Scientist: The target is the PLAT domain of rat epidermal-type polyunsaturated fatty acid (12S)/(13S)-lipoxygenase.

Its sequence: GKYKILVVTGDSLLAGSTNLVQLWLVGEHAEADLGKQLRPLRGRKTELEIDVPLHLGRLLVVKLRKHKGLLDSDWFCKWITVQGPGIQGEAFFPCYSWVQGKETIYLPEGTAL

The starting 74-residue minibinder: KEAEFRQAKRDFNAITGALHRSFVRQFLQNQREHGSISQEEARRRFDQQRIALYRGNMAAYDAFQRRLAAIEAQ

Predicted structure:
């Protein structure tokens, strides 16, 4: 099915990054690699639309990883929201953290918090 | 100011990094036990683990924001 992902970057100085960010959607049944598809600019909501042929089930976790380019800069990610098949409204994945290179960050869904 | 900001960020990242590693360990362990626990129990464990992570992260974020405010007030 078709998914809309919204990635929200912090407003503060140095919050954004020009590095590419890779995303995965992890559901109860399967995991989908969405690829390196966005640069999370400061103070911006970055939208991604992608067709996922897998049947994921209830989304549990969004995984993300920032890949360095010529310049490595930290990224302050506020949250990610996902709309798609079987989701009433939006699935919300709070982050509120600095994403630094190399590590894959696991963001569990934040509904009912 | 700039050095203080970098230190506040490092301290914040150390705390949230430790919380994240604990969550990932628990999440992956639950995945390994999938066939030996019910779906209902797996969901209950996941909910407990995500709530604990977010409570810890919120506390760390609040402390970080207060520290930033103090730096800007100098």
């Amino acid at each position: 099915g078709k998914y809309k992902i919204l990635v929200v970057t912090g407003d503060s100085l140095l919050a954004g990054s020009t590095n590419l960010v890779q995303l995965w959607l992890v559901g109860e049944h399967a995991e989908a690699d969405l690829g390196k598809q966005l640069r999370p600019l400061r103070g911006r909501k970055t939208e991604l639309e992608i067709d996922v042929p897998l049947h994921l089930g209830r989304l549990l976790v969004v995984k993300l990883r920032k890949h360095k380019g010529l310049l490595d800069s930290d990224w302050f990610c506020k949250w990610i929201t996902v709309q798609g098949p079987g989701i009433q409204g939006e699935a919300f994945f709070p982050c509120y953290s600095w994403v630094q290179g190399k590590e894959t960050i696991y963001l569990p869904e934040g509904t009912a918090l | 100011k700039e050095a203080e900001f970098r230190q506040a960020k490092r301290d914040f990242n150390a705390i949230t990094g430790a919380l994240h590693r604990s969550f990932v360990r628990q999440f992956l362990q639950n995945q390994r036990e999938h066939g030996s626990i019910s779906q209902e129990e797996a969901r209950r464990r996941f909910d407990q683990q995500r709530i604990a992570l977010y409570r810890g992260n919120m506390a760390a974020y609040d402390a970080f924001q207060r520290r930033l405010a103090a730096i800007e007030a100098q």

Where do they meet?

Colleague: Two binder helices cover target strands and loops, where exposed aromatic and aliphatic side chains are bordered by charged ones. Every structure and outcome here is computed, not measured. Each variant is compared with the template, the best design so far.

Scientist: On helix 2, Q39 grazes target E28, while Y61 rests against F76 and Y96. True or false: Q39K with Y61V weakens binding.

Colleague: True, predicted binding is far weaker. Neither replacement holds a steady contact. Valine is probably too short to reach those rings, though either change could contribute.

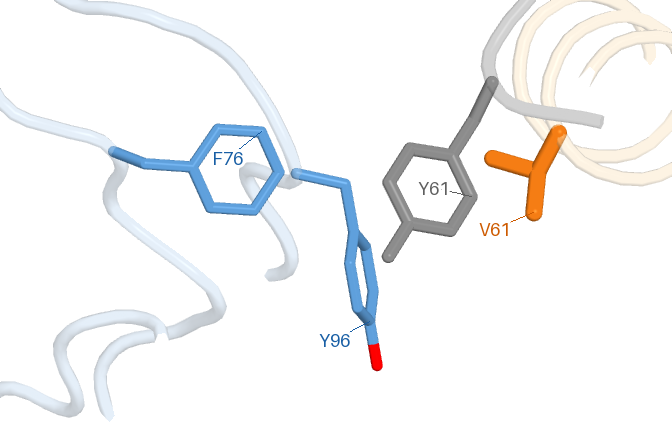
Y61V beside target F76 and Y96, with the old side chain gray, the new one orange and target residues blue. Dashes in these pictures mark polar contacts in a single prediction; the description keeps to bonds found in a majority of the models.

Scientist: Helix 1's K9 touches target W98 and pairs with D74. Helix 2's Y54 nestles among P94, P108 and L113, hydrogen-bonding to P108's backbone. Does K9R with Y54N strengthen or weaken the complex?

Colleague: Neither, as modelled, so the start remains the template. Arginine keeps lysine's partners, while asparagine only hydrogen-bonds to target E109's backbone. The contacts don't explain why losing the ring costs so little.

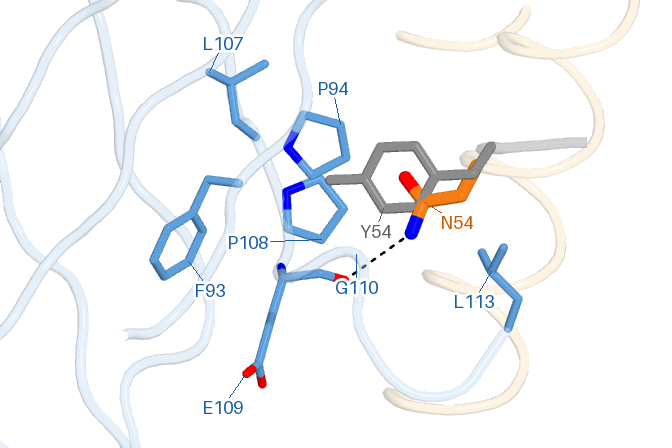
Y54N beside target P94, P108, E109 and L113.

Scientist: Next, K9R, at that D74 salt bridge, comes with T16S, where threonine brushes target S97. Should I worry about binding?

Colleague: No, it is predicted to improve, and this becomes the template. R9 keeps the bridge, S16 hydrogen-bonds to S97, and binder N57 bonds to the target backbone. The added polar contacts may help, but neither change is isolated.

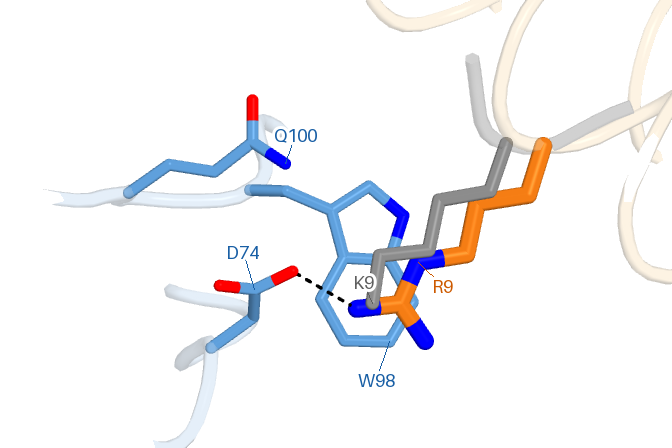
K9R beside target D74, W98 and Q100.

Scientist: Binder F27 contacts target V61 and Y106, and L28 skims Y106. R50 lies against P108, pairs with E109 and bonds to the loop's backbone. Would binding be better or worse after F27M, L28F and R50Q?

Colleague: Far worse, by prediction, with no reliable placement of the binder. Losing both a ring and a charged anchor may be responsible.

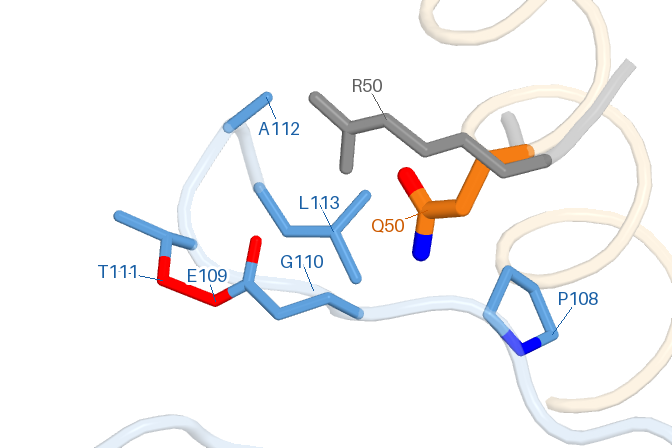
R50Q beside target P108, E109 and T111.

Scientist: Binder H20 touches target I105, and L53 touches P108. True or false: H20Q with L53Y weakens binding.

Colleague: False; predicted binding barely shifts, and the template stays. Both contacts survive, and Q20 adds packing and a backbone hydrogen bond with target Y106. The replacements seem to fill similar roles.

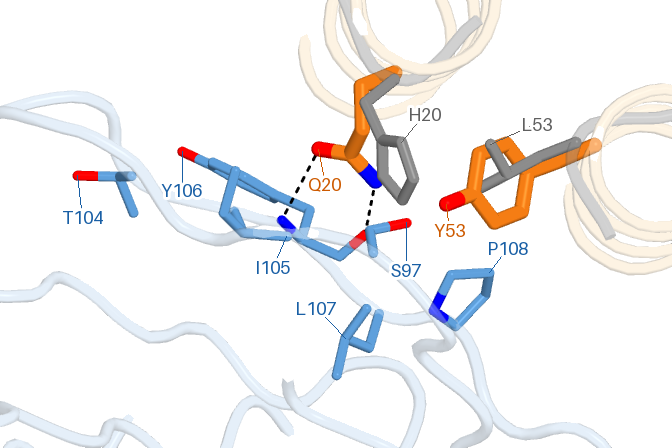
H20Q and L53Y beside target I105, Y106 and P108.

Scientist: Binder R50 grips the target's E109 loop, and I51 meets L113. Does R50H with I51L strengthen or weaken the complex?

Colleague: It greatly weakens the modelled complex. H50 still touches the loop but loses the E109 salt bridge and T111 backbone bond, while L51 scarcely reaches L113. Histidine, shorter and mostly neutral, probably substitutes poorly, though leucine may share the blame.

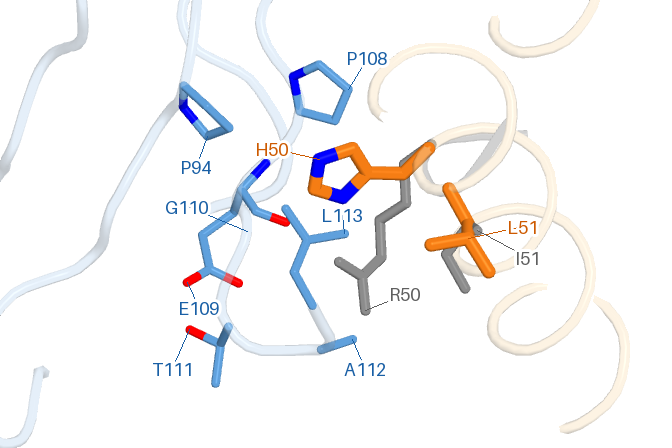
R50H and I51L beside target E109, T111 and L113.

Scientist: Binder R9 meets target D74 and W98, and F23 covers V61, Y106 and P108. I'm worried R9I with F23V might wreck binding. Should I be?

Colleague: Yes, binding is predicted to worsen sharply, and no dependable arrangement emerges. Removing a charge while shrinking a hydrophobic side chain plausibly loosens two attachment points.

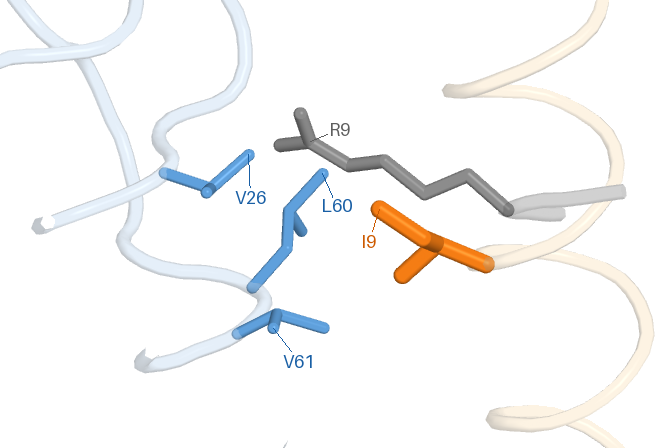
R9I, with the old binder overlaid on the new pose and target V26, L60 and V61 drawn.

Scientist: Binder H20 contacts target I105, M58 contacts Y96, and Y61 spans F76 and Y96. Better or worse after H20M, M58Y and Y61W?

Colleague: Much worse, the predictions say. M20 moves to target Y106, Y58 has no stable partner, and W61 keeps only F76. The bulkier rings may fit poorly around Y96, but the effects can't be separated.

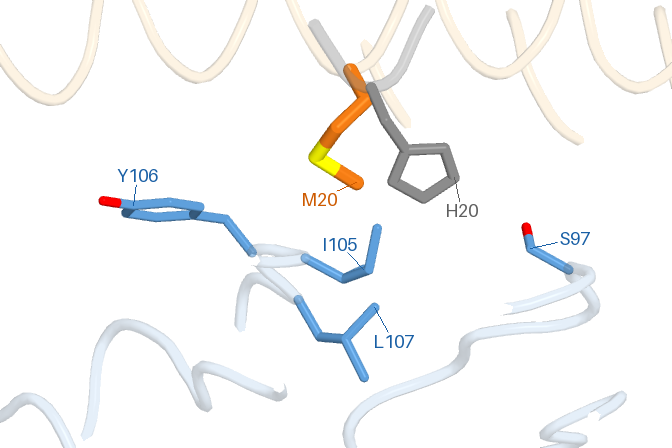
H20M beside target I105 and Y106.

Scientist: Binder S16 hydrogen-bonds to target S97, and I51 leans on L113. True or false: S16Q with I51F weakens binding.

Colleague: False; computed binding is similar, so neither is kept. Both partners remain, and Q16 also bonds to target Y96's backbone. Binder N57 loses its bonds to that stretch, perhaps cancelling the gain.

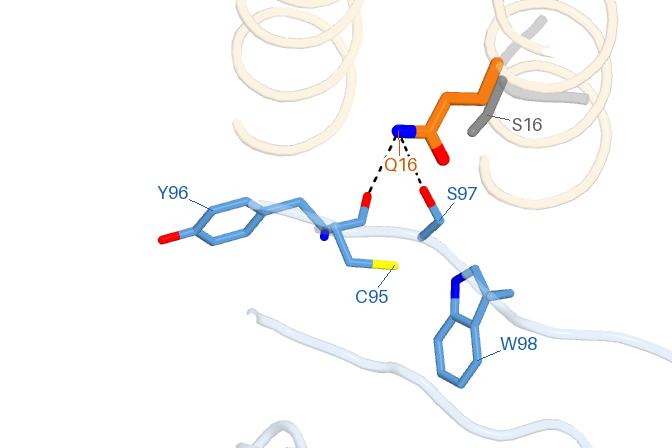
S16Q beside target Y96 and S97.

Scientist: Binder R9 and N13 both touch target W98, with R9 also bridging to D74. Does R9K with N13S strengthen or weaken the complex?

Colleague: It strengthens the predicted complex slightly, giving a new template. K9 keeps both partners, S13 only brushes W98 and Q100, and binder F12 gains contact with S97. Smaller side chains may let the helix settle.

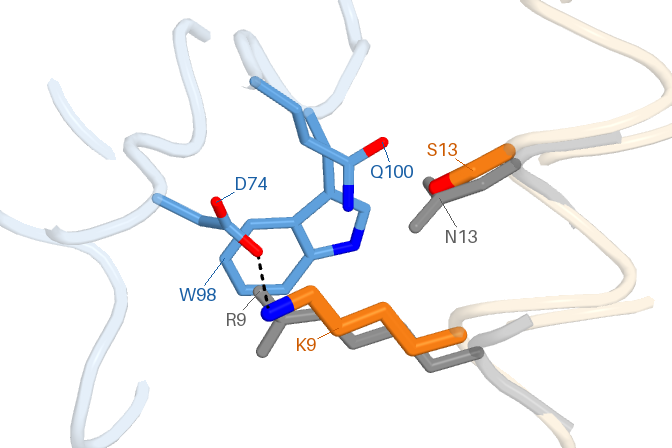
R9K and N13S beside target D74, W98 and Q100.

Scientist: Binder H20 sits against target I105, and F46 against L60, V61, P108 and E109. Should H20I with F46L worry me?

Colleague: Yes, expected binding falls steeply. I20 still meets I105, but L46 retains only L60. Leucine probably cannot span the patch as the ring does, although H20I may also matter.

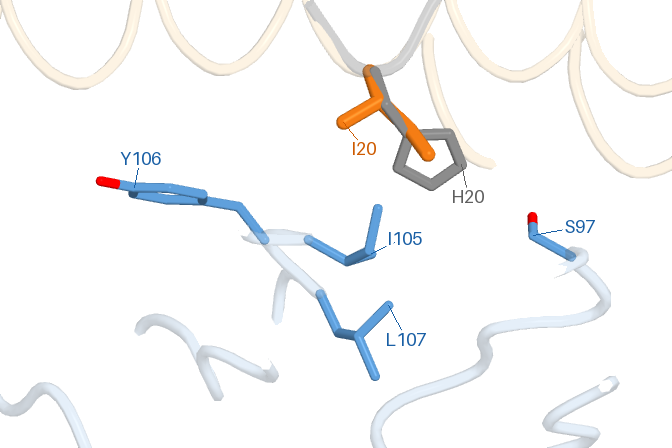
H20I beside target I105 and Y106.

Scientist: Binder S16 bonds to target S97, while A42 on helix 2 has no steady partner. Would binding be better or worse after S16T and A42F?

Colleague: Neither, it is predicted to be similar, so the template stands. T16 loses the hydrogen bond and F42 reaches target L60, possibly an even trade.

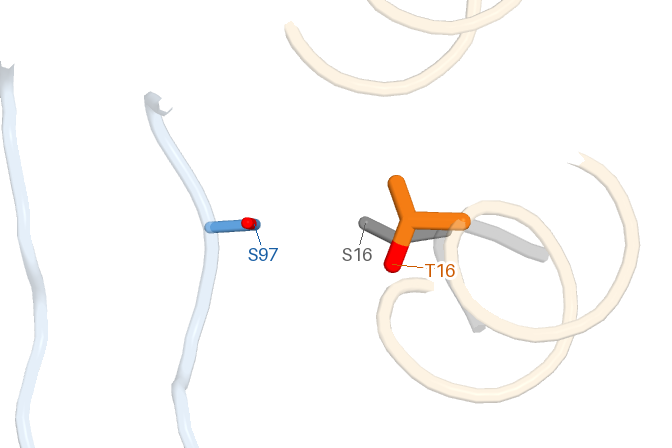
S16T beside target S97.

Scientist: Binder K9 pairs with target D74, S13 skims W98 and Q100, and F46 covers the L60 patch. True or false: K9M, S13M and F46H together weaken binding.

Colleague: True, predicted binding is far weaker, and the binder's position becomes uncertain. Methionine cannot form a salt bridge, and polar histidine probably suits that greasy patch poorly.

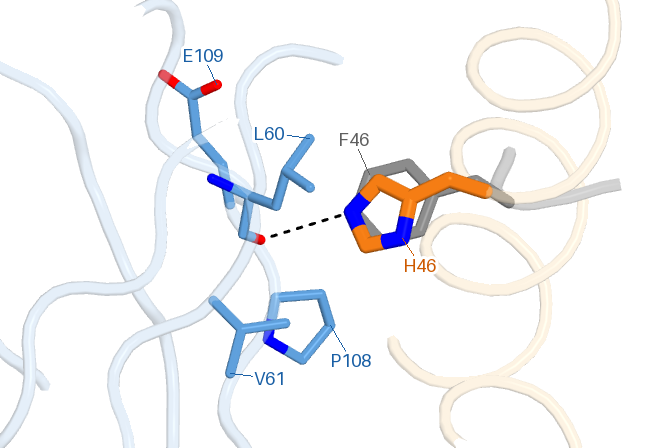
F46H beside target L60, V61, P108 and E109.

Scientist: Binder K9 contacts target D74 and W98, L28 grazes Y106, and Y61 meets F76 and Y96. Do K9L, L28K and Y61G strengthen or weaken the complex?

Colleague: They weaken it severely in the model, and the binder shifts. L9 and G61 lose their partners, while K28 stays marginal. That end of the interface probably loses its hold from both helices.

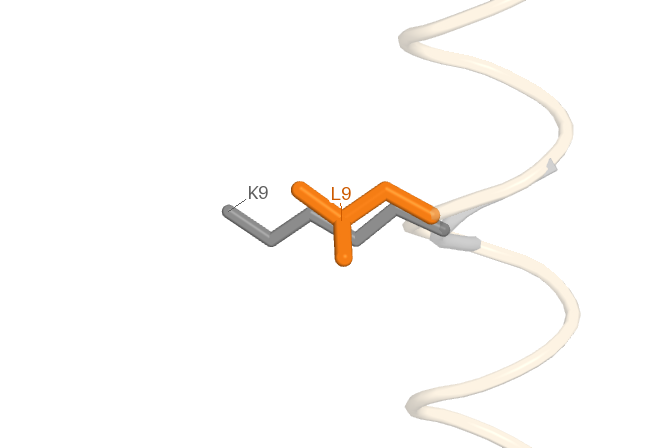
K9L, with the old binder overlaid on the new pose and no target residue near enough to draw.

Scientist: Binder S16 bonds to target S97, A42 lacks a partner, and helix 2's F64 lies against W98. Should I fear for binding with S16T, A42F and F64Y?

Colleague: No, a slight improvement is predicted, and all three are kept. T16 again loses its bond, F42 meets L60, and Y64 hydrogen-bonds to W98. The first two changes were neutral together on this template, so tyrosine's added hydroxyl probably supplies the gain.

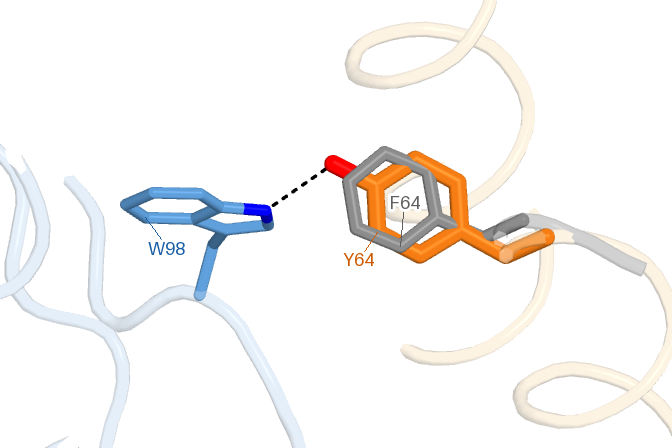
F64Y beside target W98.

Scientist: Which design is best overall?

Colleague: That last variant: KEAEFRQAKRDFSAITGALHRSFVRQFLQNQREHGSISQEEFRRRFDQQRIALYRGNMAAYDAYQRRLAAIEAQ

Its net changes are N13S, A42F and F64Y. Its predicted binding is far better than the start's, with a confidently modelled interface.

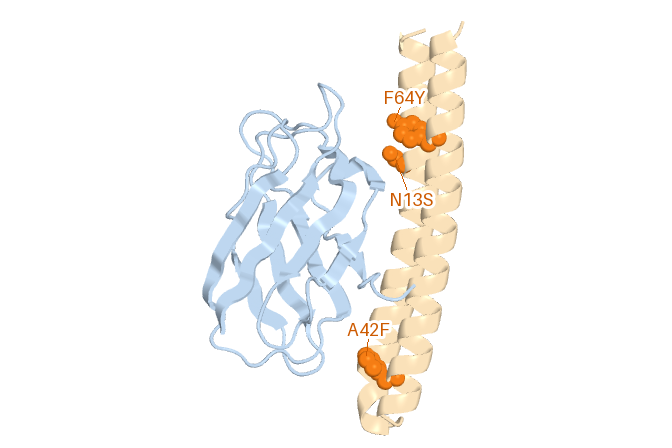
The final complex, with the target pale blue, the binder pale orange and side chains differing from the start as orange spheres.

Scientist: What does this target want from a binder?

Colleague: The predictions favor aromatic rings at binder positions 23, 27 and 46 over target L60, V61, Y106 and P108, with tyrosine at 61 against F76 and Y96. They also favor lysine or arginine at 9 for target D74, arginine at 50 for the E109 loop and, modestly, tyrosine at 64 for W98. Binder positions 16, 53 and 54 seem more forgiving.

Since the changes come in groups, individual roles remain inferences. Still, the predictions argue against removing the positive charge at 9 or 50, replacing the central phenylalanines with smaller or more polar residues, or shrinking Y61.